A tyrosine sat on a loop of the target, next to a proline, at one edge of a site that also took in strands, another loop and neighbouring helices. The target was a MarR family DNA-binding transcriptional regulator from Rudaeicoccus suwonensis, and its partner was a helical minibinder of 85 residues.

Target sequence: MATMVTPESAAASRDEAAAHVTPRLLYTVKQLELAVRAAITQIVEPHDLTVTQYTALSVLARPRPQTVSDLARHSFVRAQSMSEVIGSLEERKLVRRRRYPQDRKRIYIELTAKGAKLLASLEDDMNGLEDAVFGGLTSSQRRRMSQWLGDARSKAEHLHT

Starting binder: SDDGDLQELVERILRLLRMFKTNEIDADELKERVEKIIERLSDEEAMKLFERVYHEAGDRPEYYFARFVLSEVGPDVWFEYALEN

In silico complex, binder last:
């Protein structure tokens, strides 16, 4: 089976091999996360926030009670690190700690009006980032991508280390 | 002395929320002025006032900050009401 390979056939074979070498989706997702994280840092840094602080504030904007452990899980950091983040935000009066009569064993973290205002002031910049990155997609394509990424995230979260 | 007095307090808080949204007052002033409105109210009276404010604010963007300030300055039982509604 030693076949005669013409220069044109060899060139086509190299082009086909190059066309079949694609990065893993895991690598592509990682590169996107790094780029988006850098962009978010630029948006929040003028307000003296880290990305982790911004993430904590954005989770607290939801109308659900949150403990430090809840926030750490959503931010992919250890609870000890999140405690430091919360302390820093509390010093700026962006969040507060609350203990309630029905659940006096737990300390909940709440977003203050000041913290909510800061988050709201970032909304246009965050929407602009979303549009800059994904605005070339149709509404249907964005819904499909959101589904695919959400499903993948759920499956990844069920993997143990 | 009745619903008219309550509605006047509701309208005062709604105005403060609009002023805060438009940066006419800051968060410390919003908190202080709402605290002053409720300082002589019982917890029951403050709950009734806050419930009315919460319902009138609804999803209107000029009152977006209502739930945050009410939770921040309200009696502890208000937090439970806000979580359920």
């Amino acid at each position: 089976m030693a076949t005669m390979v013409t220069p044109e056939s060899a060139a086509a074979s190299r082009d086909e091999a190059a066309a079949h070498v694609t990065p893993r989706l895991l690598y592509t997702v990682k590169q996107l996360e790094l780029a988006v994280r850098a962009a978010i840092t630029q948006i929040v840094e003028p307000h003296d926030l880290t990305v982790t602080q911004y993430t904590a504030l954005s989770v607290l904007a939801r109308p659900r009670p949150q403990t430090v452990s809840d926030l750490a899980r959503h931010s992919f950091v250890r609870a000890q690190s999140m405690s430091e983040v919360i302390g820093s935000l509390e010093e700026r009066k962006l969040v507060r700690r609350r203990r309630y009569p029905q659940d006096r064993k737990r300390i909940y973290i709440e977003l203050t009006a000041k913290g909510a205002k800061l988050l709201a002031s970032l909304e246009d910049d965050m929407n602009g980032l979303e549009d800059a990155v994904f605005g070339g997609l149709t509404s249907s394509q964005r819904r499909r991508m959101s589904q695919w990424l959400g499903d993948a995230r759920s499956k990844a979260e069920h993997l143990h280390t | 002395s009745d619903d008219g007095d309550l509605q006047e307090l509701v309208e005062r808080i709604l105005r403060l929320l609009r002023m805060f949204k438009t940066n006419e007052i800051d968060a410390d002033e919003l908190k202080e002025r709402v605290e002053k409105i409720i300082e002589r109210l019982s917890d029951e009276e403050a709950m009734k006032l806050f419930e009315r404010v919460y319902h009138e604010a609804g999803d209107r963007p000029e009152y977006y900050f209502a739930r945050f300030v009410l939770s921040e300055v309200g009696p502890d039982v208000w937090f439970e009401y806000a979580l359920e509604n």

Nothing was tested at the bench, so every structure and every change in binding came from computation. At the start, the binder's fourth and fifth helices made most of the contacts. Each candidate carried swaps in the binder and was compared with the working design, the best one up to that point.

## Candidate 1

With p.Lys21Gln/p.Phe65Trp/p.Phe79Arg, predicted affinity was far lower. Lys21 had only grazed the target's Lys117, but Phe65 had rested on its Ala116 and Lys117, and Phe79 on its Arg98, Tyr100 and Glu110. The candidate could not be placed reliably. Disturbing both phenylalanines was a plausible cause, though no swap could be singled out.

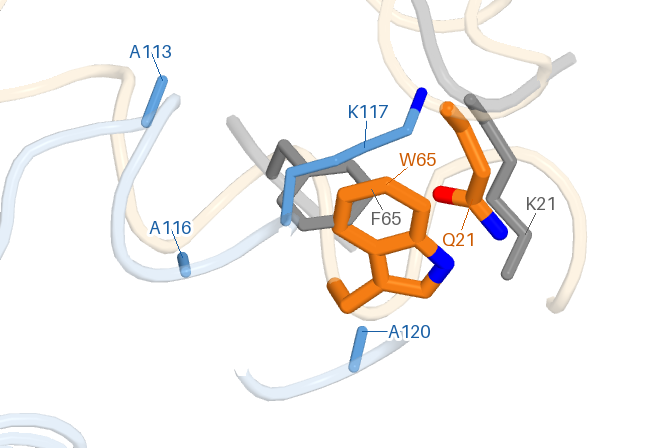
Swaps p.Phe65Trp/p.Lys21Gln laid onto the earlier pose near target Ala116 and Lys117, with old side chains gray, new ones orange and target residues blue. The close-ups each come from a single predicted structure, whose polar contacts are dashed; the text follows the consensus of the predictions, so the two can differ.

## Candidate 2

The swap p.Ser71Gln lowered predicted affinity. On helix 4, glutamine kept serine's backbone hydrogen bond to the target's Arg98, traded a hydrogen bond with Glu110 for packing, and bonded to the backbone of Leu111. The binder also shifted, losing contacts with the target's Ala61, Ala113 and Lys114 while making others. In this setting, the longer side chain may have cost more than it gained.

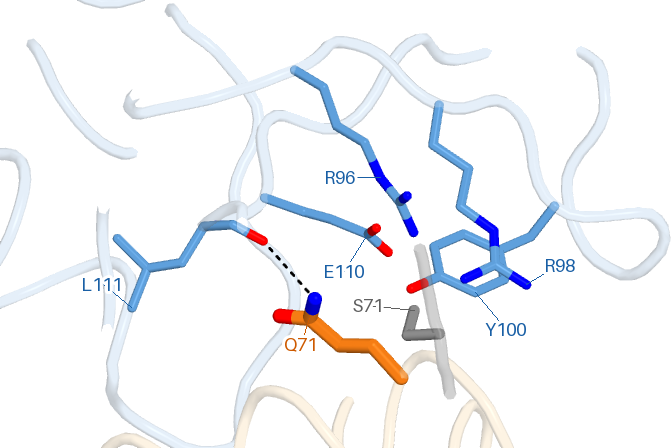
Swap p.Ser71Gln beside target Arg98, Glu110 and Leu111.

## Candidate 3

Predicted affinity was higher with p.Arg67Val. This helix 4 arginine had hydrogen-bonded to the backbone of the target's Ala61, whereas valine nestled against Ala61, Arg62 and Pro63. A compact, nonpolar side chain probably suited that loop better than a long, charged one. The binder moved, giving up some earlier packing but bringing its Tyr54 onto the target's Pro63 and its Pro61 onto Ala120 and Glu123. This became the working design.

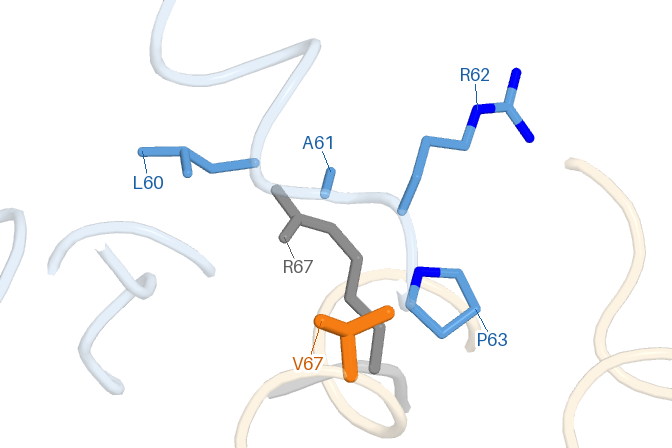
Swap p.Arg67Val near target Ala61, Arg62 and Pro63, with the old binder laid onto the new pose.

## Candidate 4

The pair p.Ser71Gln/p.Trp78Phe raised predicted affinity and was carried forward. On helix 5, Trp78 had touched the target's Pro63 and Tyr100; the smaller phenylalanine lay along Pro63, Arg64 and Pro65. Gln71 gave up serine's hydrogen bond to the target's Arg96, kept the backbone bond to Arg98 and leaned on Glu110. Glutamine had fared poorly before, so its partner swap or the new pose may have made the difference.

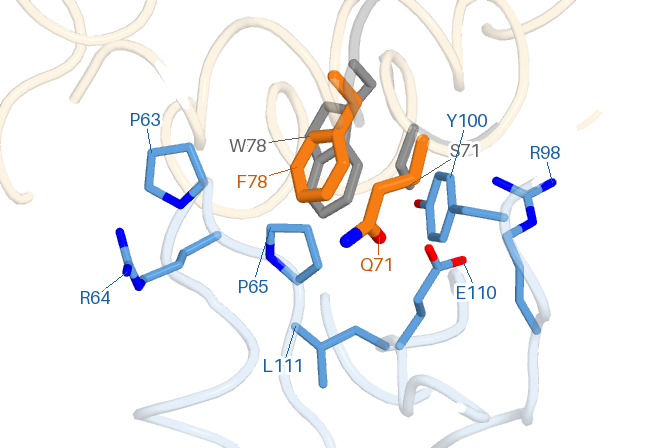
Swaps p.Trp78Phe/p.Ser71Gln with target Pro63, Arg64, Pro65, Arg98 and Glu110.

## Candidate 5

For p.Leu6Ile/p.Lys21His/p.Pro61Ser, predicted affinity was higher, and all were kept. Position 6 stayed off the interface, and His21 brushed the target's Ala120 as well as Lys117. Ser61 retained proline's contact with Ala120, while the binder's Arg60 took over packing on Glu123. Removing a positive charge near Lys117 or relaxing helix 4 might have helped, but the effects were not separated.

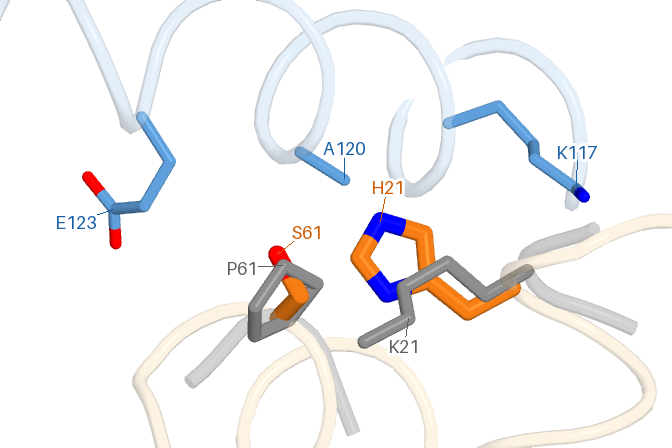
Swaps p.Pro61Ser/p.Lys21His near target Lys117, Ala120 and Glu123.

## Candidate 6

Predicted affinity fell sharply with p.Phe68Leu. Both side chains sat against the target's Thr112 and Ala113, so the contacts alone did not explain it. Presumably the broad ring on helix 4 filled that space more fully than leucine did.

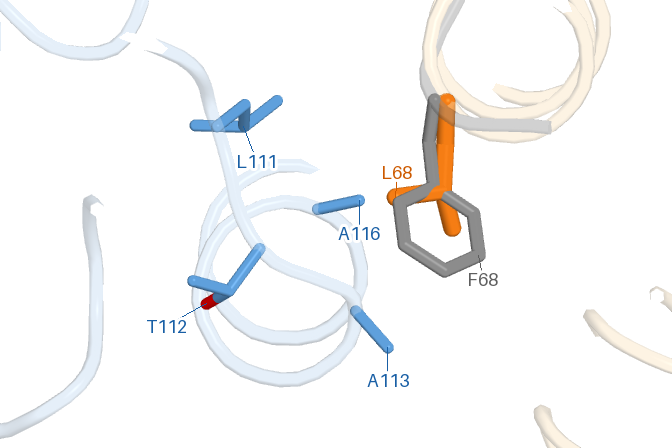
Swap p.Phe68Leu against target Thr112 and Ala113.

## Candidate 7

The swaps p.Asp2Gly/p.Tyr54Phe gave lower predicted affinity. Position 2 had no lasting target contact, and the helix 3 ring still met the target's Pro63 without its hydroxyl. The binder's Arg60 left Glu123 and its Ala82 left Arg64, though other contacts appeared. Which swap was responsible remained unclear.

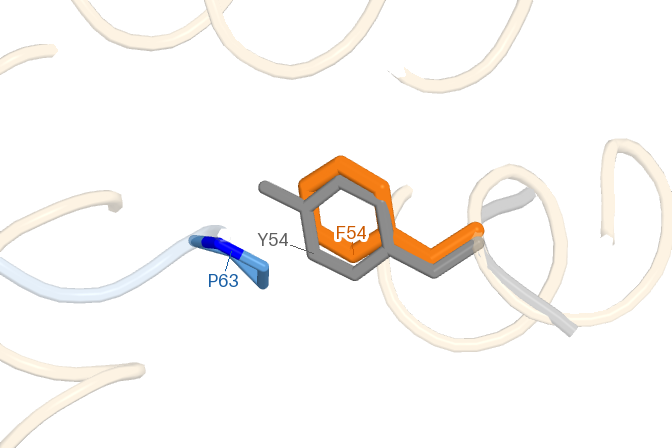
Swap p.Tyr54Phe beside target Pro63.

## Candidate 8

With p.Gln71Asn, predicted affinity was lower. The shorter amide kept the backbone bond to the target's Arg98 and the packing on Glu110, but the binder's Phe78 slipped off Arg64 and Pro65. Side-chain length here may have influenced how helix 5 sat.

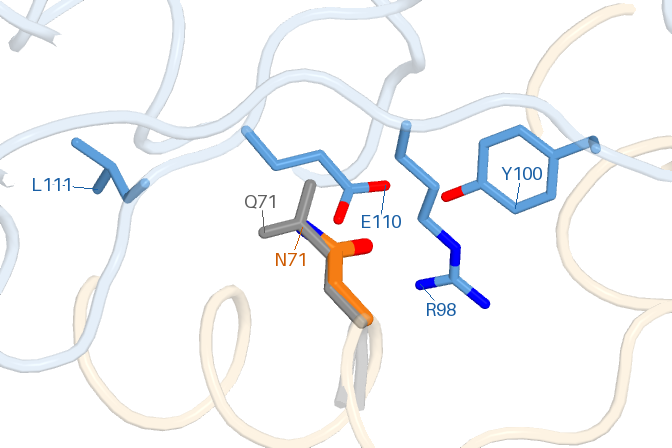
Swap p.Gln71Asn near target Arg98 and Glu110.

## Candidate 9

Predicted affinity hardly moved with p.Leu70Phe, and the swap was not kept. Although it lay on helix 4, neither side chain made steady contact with the target, which probably explained the tolerance.

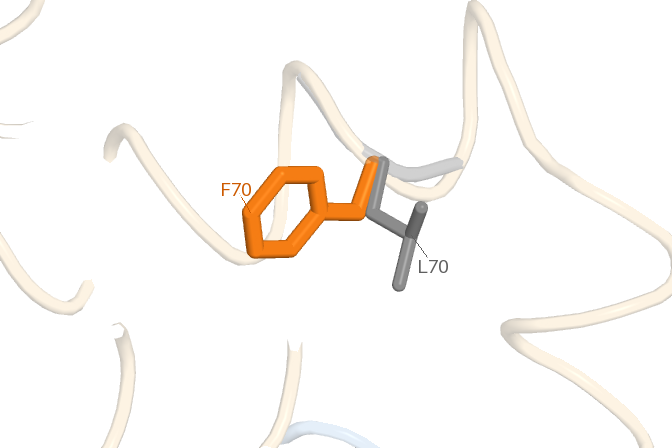
Swap p.Leu70Phe, with no target residue close enough to draw.

## Candidate 10

The pair p.Phe79Leu/p.Tyr81Asn lowered predicted affinity. Leucine touched the same target residues as phenylalanine had: Pro65, Tyr100, Gln102 and Tyr108. Asn81 replaced tyrosine's packing on the target's Pro63 with a hydrogen bond to its backbone, and the binder's Ala82 lost Arg64. Lost aromatic surface on helix 5 was a likely cost, at either position or both.

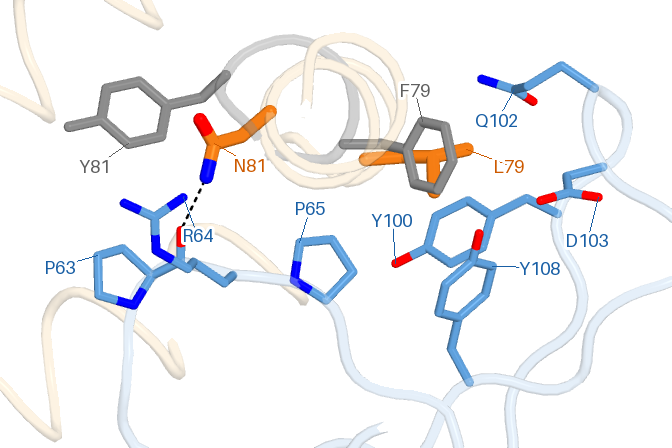
Swaps p.Phe79Leu/p.Tyr81Asn among target Pro63, Pro65, Tyr100 and Tyr108.

## Candidate 11

For p.Phe50Ala/p.Val77Ala/p.Asn85Gln, predicted affinity was far lower, and no trustworthy pose emerged. None of the original residues, on helix 3, helix 5 and the tail, had steadily touched the target. Trimming nonpolar side chains to alanine may instead have weakened the binder's own fold.

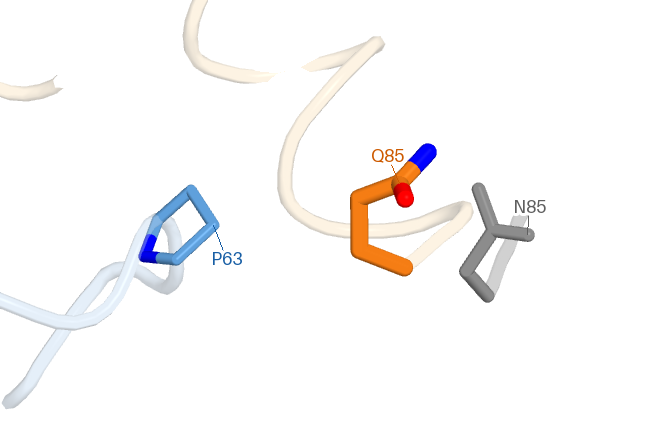
Swap p.Asn85Gln near target Pro63.

## Candidate 12

Predicted affinity was much lower with p.Tyr54Phe/p.Pro75Leu/p.Asp76Glu. Phe54 stayed on the target's Pro63. On helix 5, Pro75 had packed on the target's Arg98, whereas leucine met Tyr100, and the hydrogen bond from position 76 to Gln102 became a backbone one. Losing a proline that suited the start of the helix might have mattered, but these modest contact changes left the size of the drop unexplained.

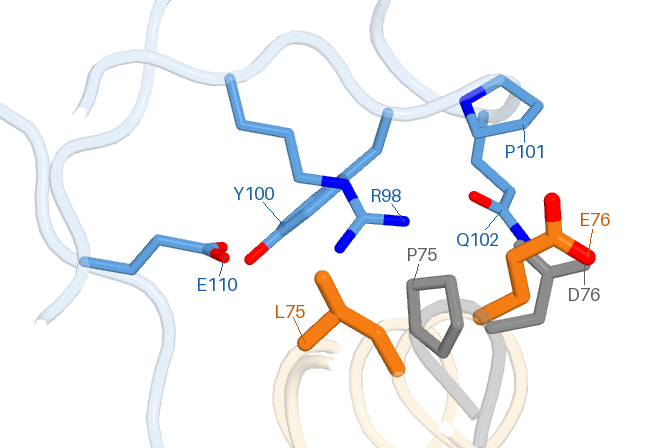
Swaps p.Pro75Leu/p.Asp76Glu near target Arg98, Tyr100 and Gln102.

## Candidate 13

The swap p.Tyr54Arg left predicted affinity far lower. Tyrosine had lain against the target's Pro63, which arginine scarcely reached. The binder's Tyr64 also lost its packing on Glu123, and a new salt bridge from its Arg60 to that glutamate did not compensate. Aromatic rings pair well with proline, and a flexible, charged chain was probably a poor substitute.

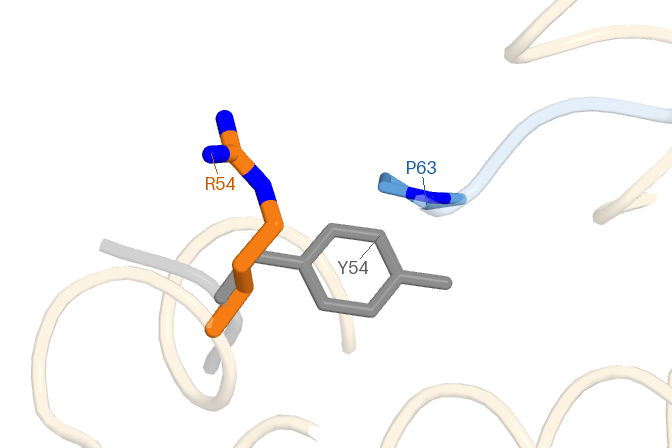
Swap p.Tyr54Arg beside target Pro63.

## Candidate 14

With p.Val77Ala/p.Asn85Gln, predicted affinity was essentially unchanged, and the working design stood. Ala77 stayed clear of the target, and Gln85 merely skimmed its Arg64. This pointed to p.Phe50Ala as the damaging swap in candidate 11, alone or in combination, perhaps because Phe50 supported the binder's core.

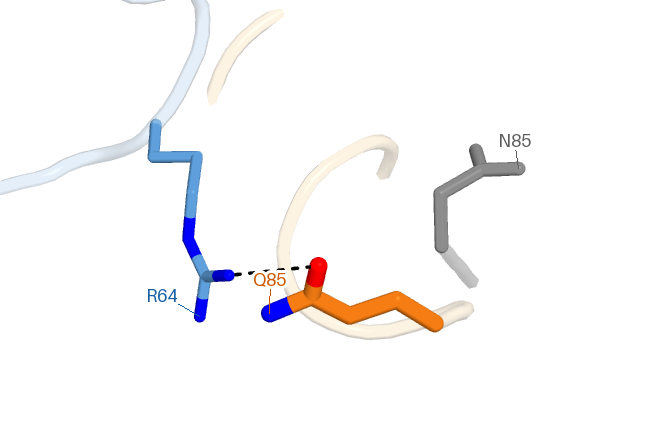
Swap p.Asn85Gln near target Arg64.

## Candidate 15

Predicted affinity was lower for p.Phe20Thr/p.Arg60Lys. On helix 1, threonine preserved the backbone hydrogen bond to the target's Lys117 but lost phenylalanine's packing against it. On helix 4, Lys60 no longer held arginine's contact with the target's Glu123. Either loss could have contributed.

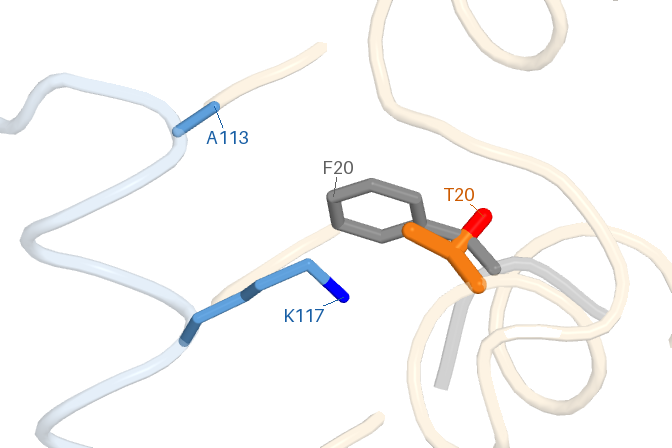
Swap p.Phe20Thr near target Ala113 and Lys117.

## Candidate 16

The set p.Phe20Pro/p.Arg60Lys/p.Asp76Trp gave much lower predicted affinity. Pro20 lost the bond to the target's Lys117 and only just touched it, while Lys60 this time did reach Glu123. Trp76 packed on the target's Gln102 where aspartate had hydrogen-bonded. Proline may have distorted helix 1, though the blame could not be divided.

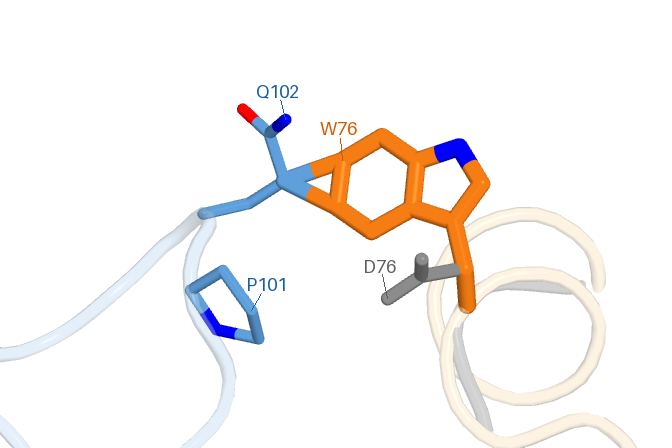
Swap p.Asp76Trp beside target Pro101 and Gln102.

## Candidate 17

On its own, p.Phe20Lys lowered predicted affinity steeply. Both the packing and the backbone bond to the target's Lys117 disappeared, as did the hydrogen bond from the binder's Asn23. The ring had probably held this end of helix 1 against the nonpolar stem of Lys117, whose charge a lysine could also have repelled.

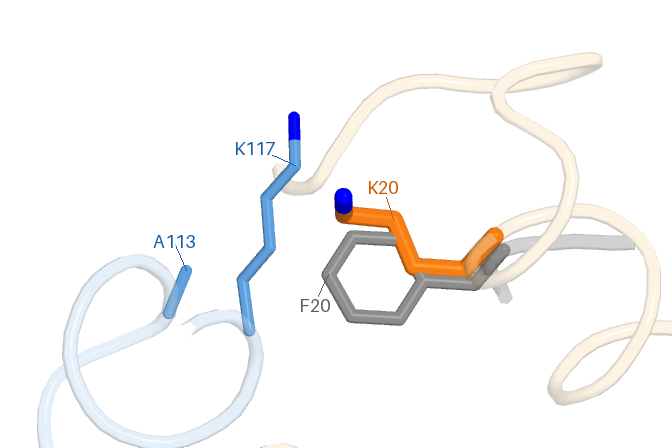
Swap p.Phe20Lys near target Ala113 and Lys117.

## Candidate 18

With p.Tyr63Asn/p.Asp76Leu/p.Ala82Ile, predicted affinity was lower. The binder's Asn63, on helix 4, lost tyrosine's contact with the target's Pro63. Leu76 exchanged the hydrogen bond to Gln102 for packing on Pro101, and Ile82 lost alanine's fit against the target's Arg64 and Pro65. Each swap removed a contact, so any could have been at fault.

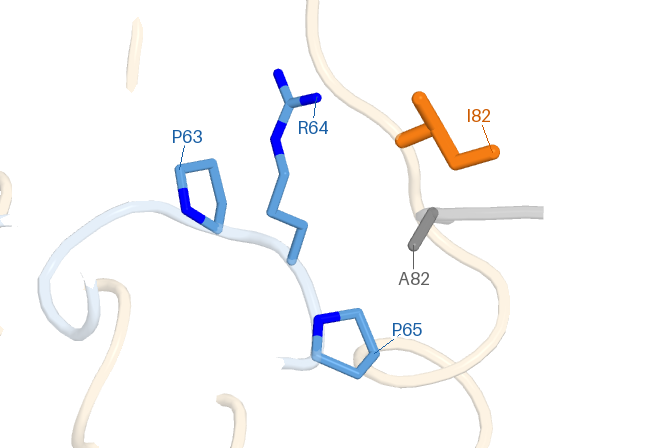
Swap p.Ala82Ile near target Pro63, Arg64 and Pro65.

## What the target favored

The best design overall was candidate 5, carrying p.Leu6Ile/p.Lys21His/p.Pro61Ser/p.Arg67Val/p.Ser71Gln/p.Trp78Phe. Its predicted affinity was far higher than the starting binder's, and its interface was modelled with confidence.

Final binder: SDDGDIQELVERILRLLRMFHTNEIDADELKERVEKIIERLSDEEAMKLFERVYHEAGDRSEYYFAVFVLQEVGPDVFFEYALEN

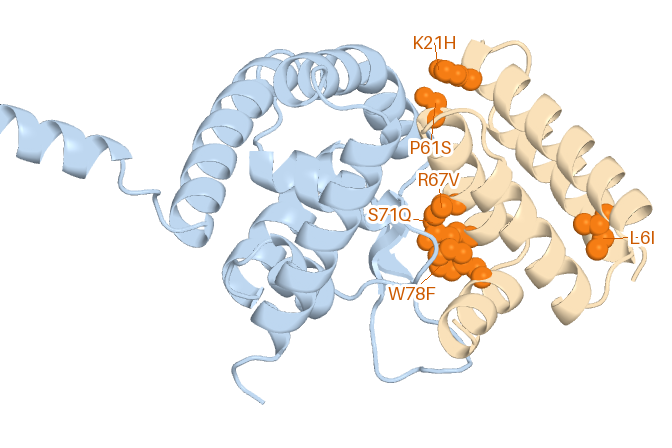
The final complex, with the target pale blue, the binder pale orange and side chains changed from the start as orange spheres.

The predictions favored nonpolar cover for the target's loop around Pro63, above all a compact valine at binder position 67 and a ring at 54. The binder's Tyr63, Phe78, Tyr81 and small Ala82 completed that cover, with Phe79 reaching across to the target's Tyr100, although these were never varied alone.

Along the target's stretch from Thr112 to Glu123, the predictions favored phenylalanine at binder positions 20 and 68, with the binder's Tyr64 and Phe65 packing alongside. Polar contacts ran from the binder's Asn23 to Lys117, Glu72 to Arg96 and Asp76 to Gln102. At binder position 71, glutamine did better than asparagine, but its merit over serine was uncertain.

The changes to avoid, by these predictions, were positive charge in place of the binder's rings at 20 or 54, leucine at 68, and probably the loss of Phe50, even though it made no steady contact with the target.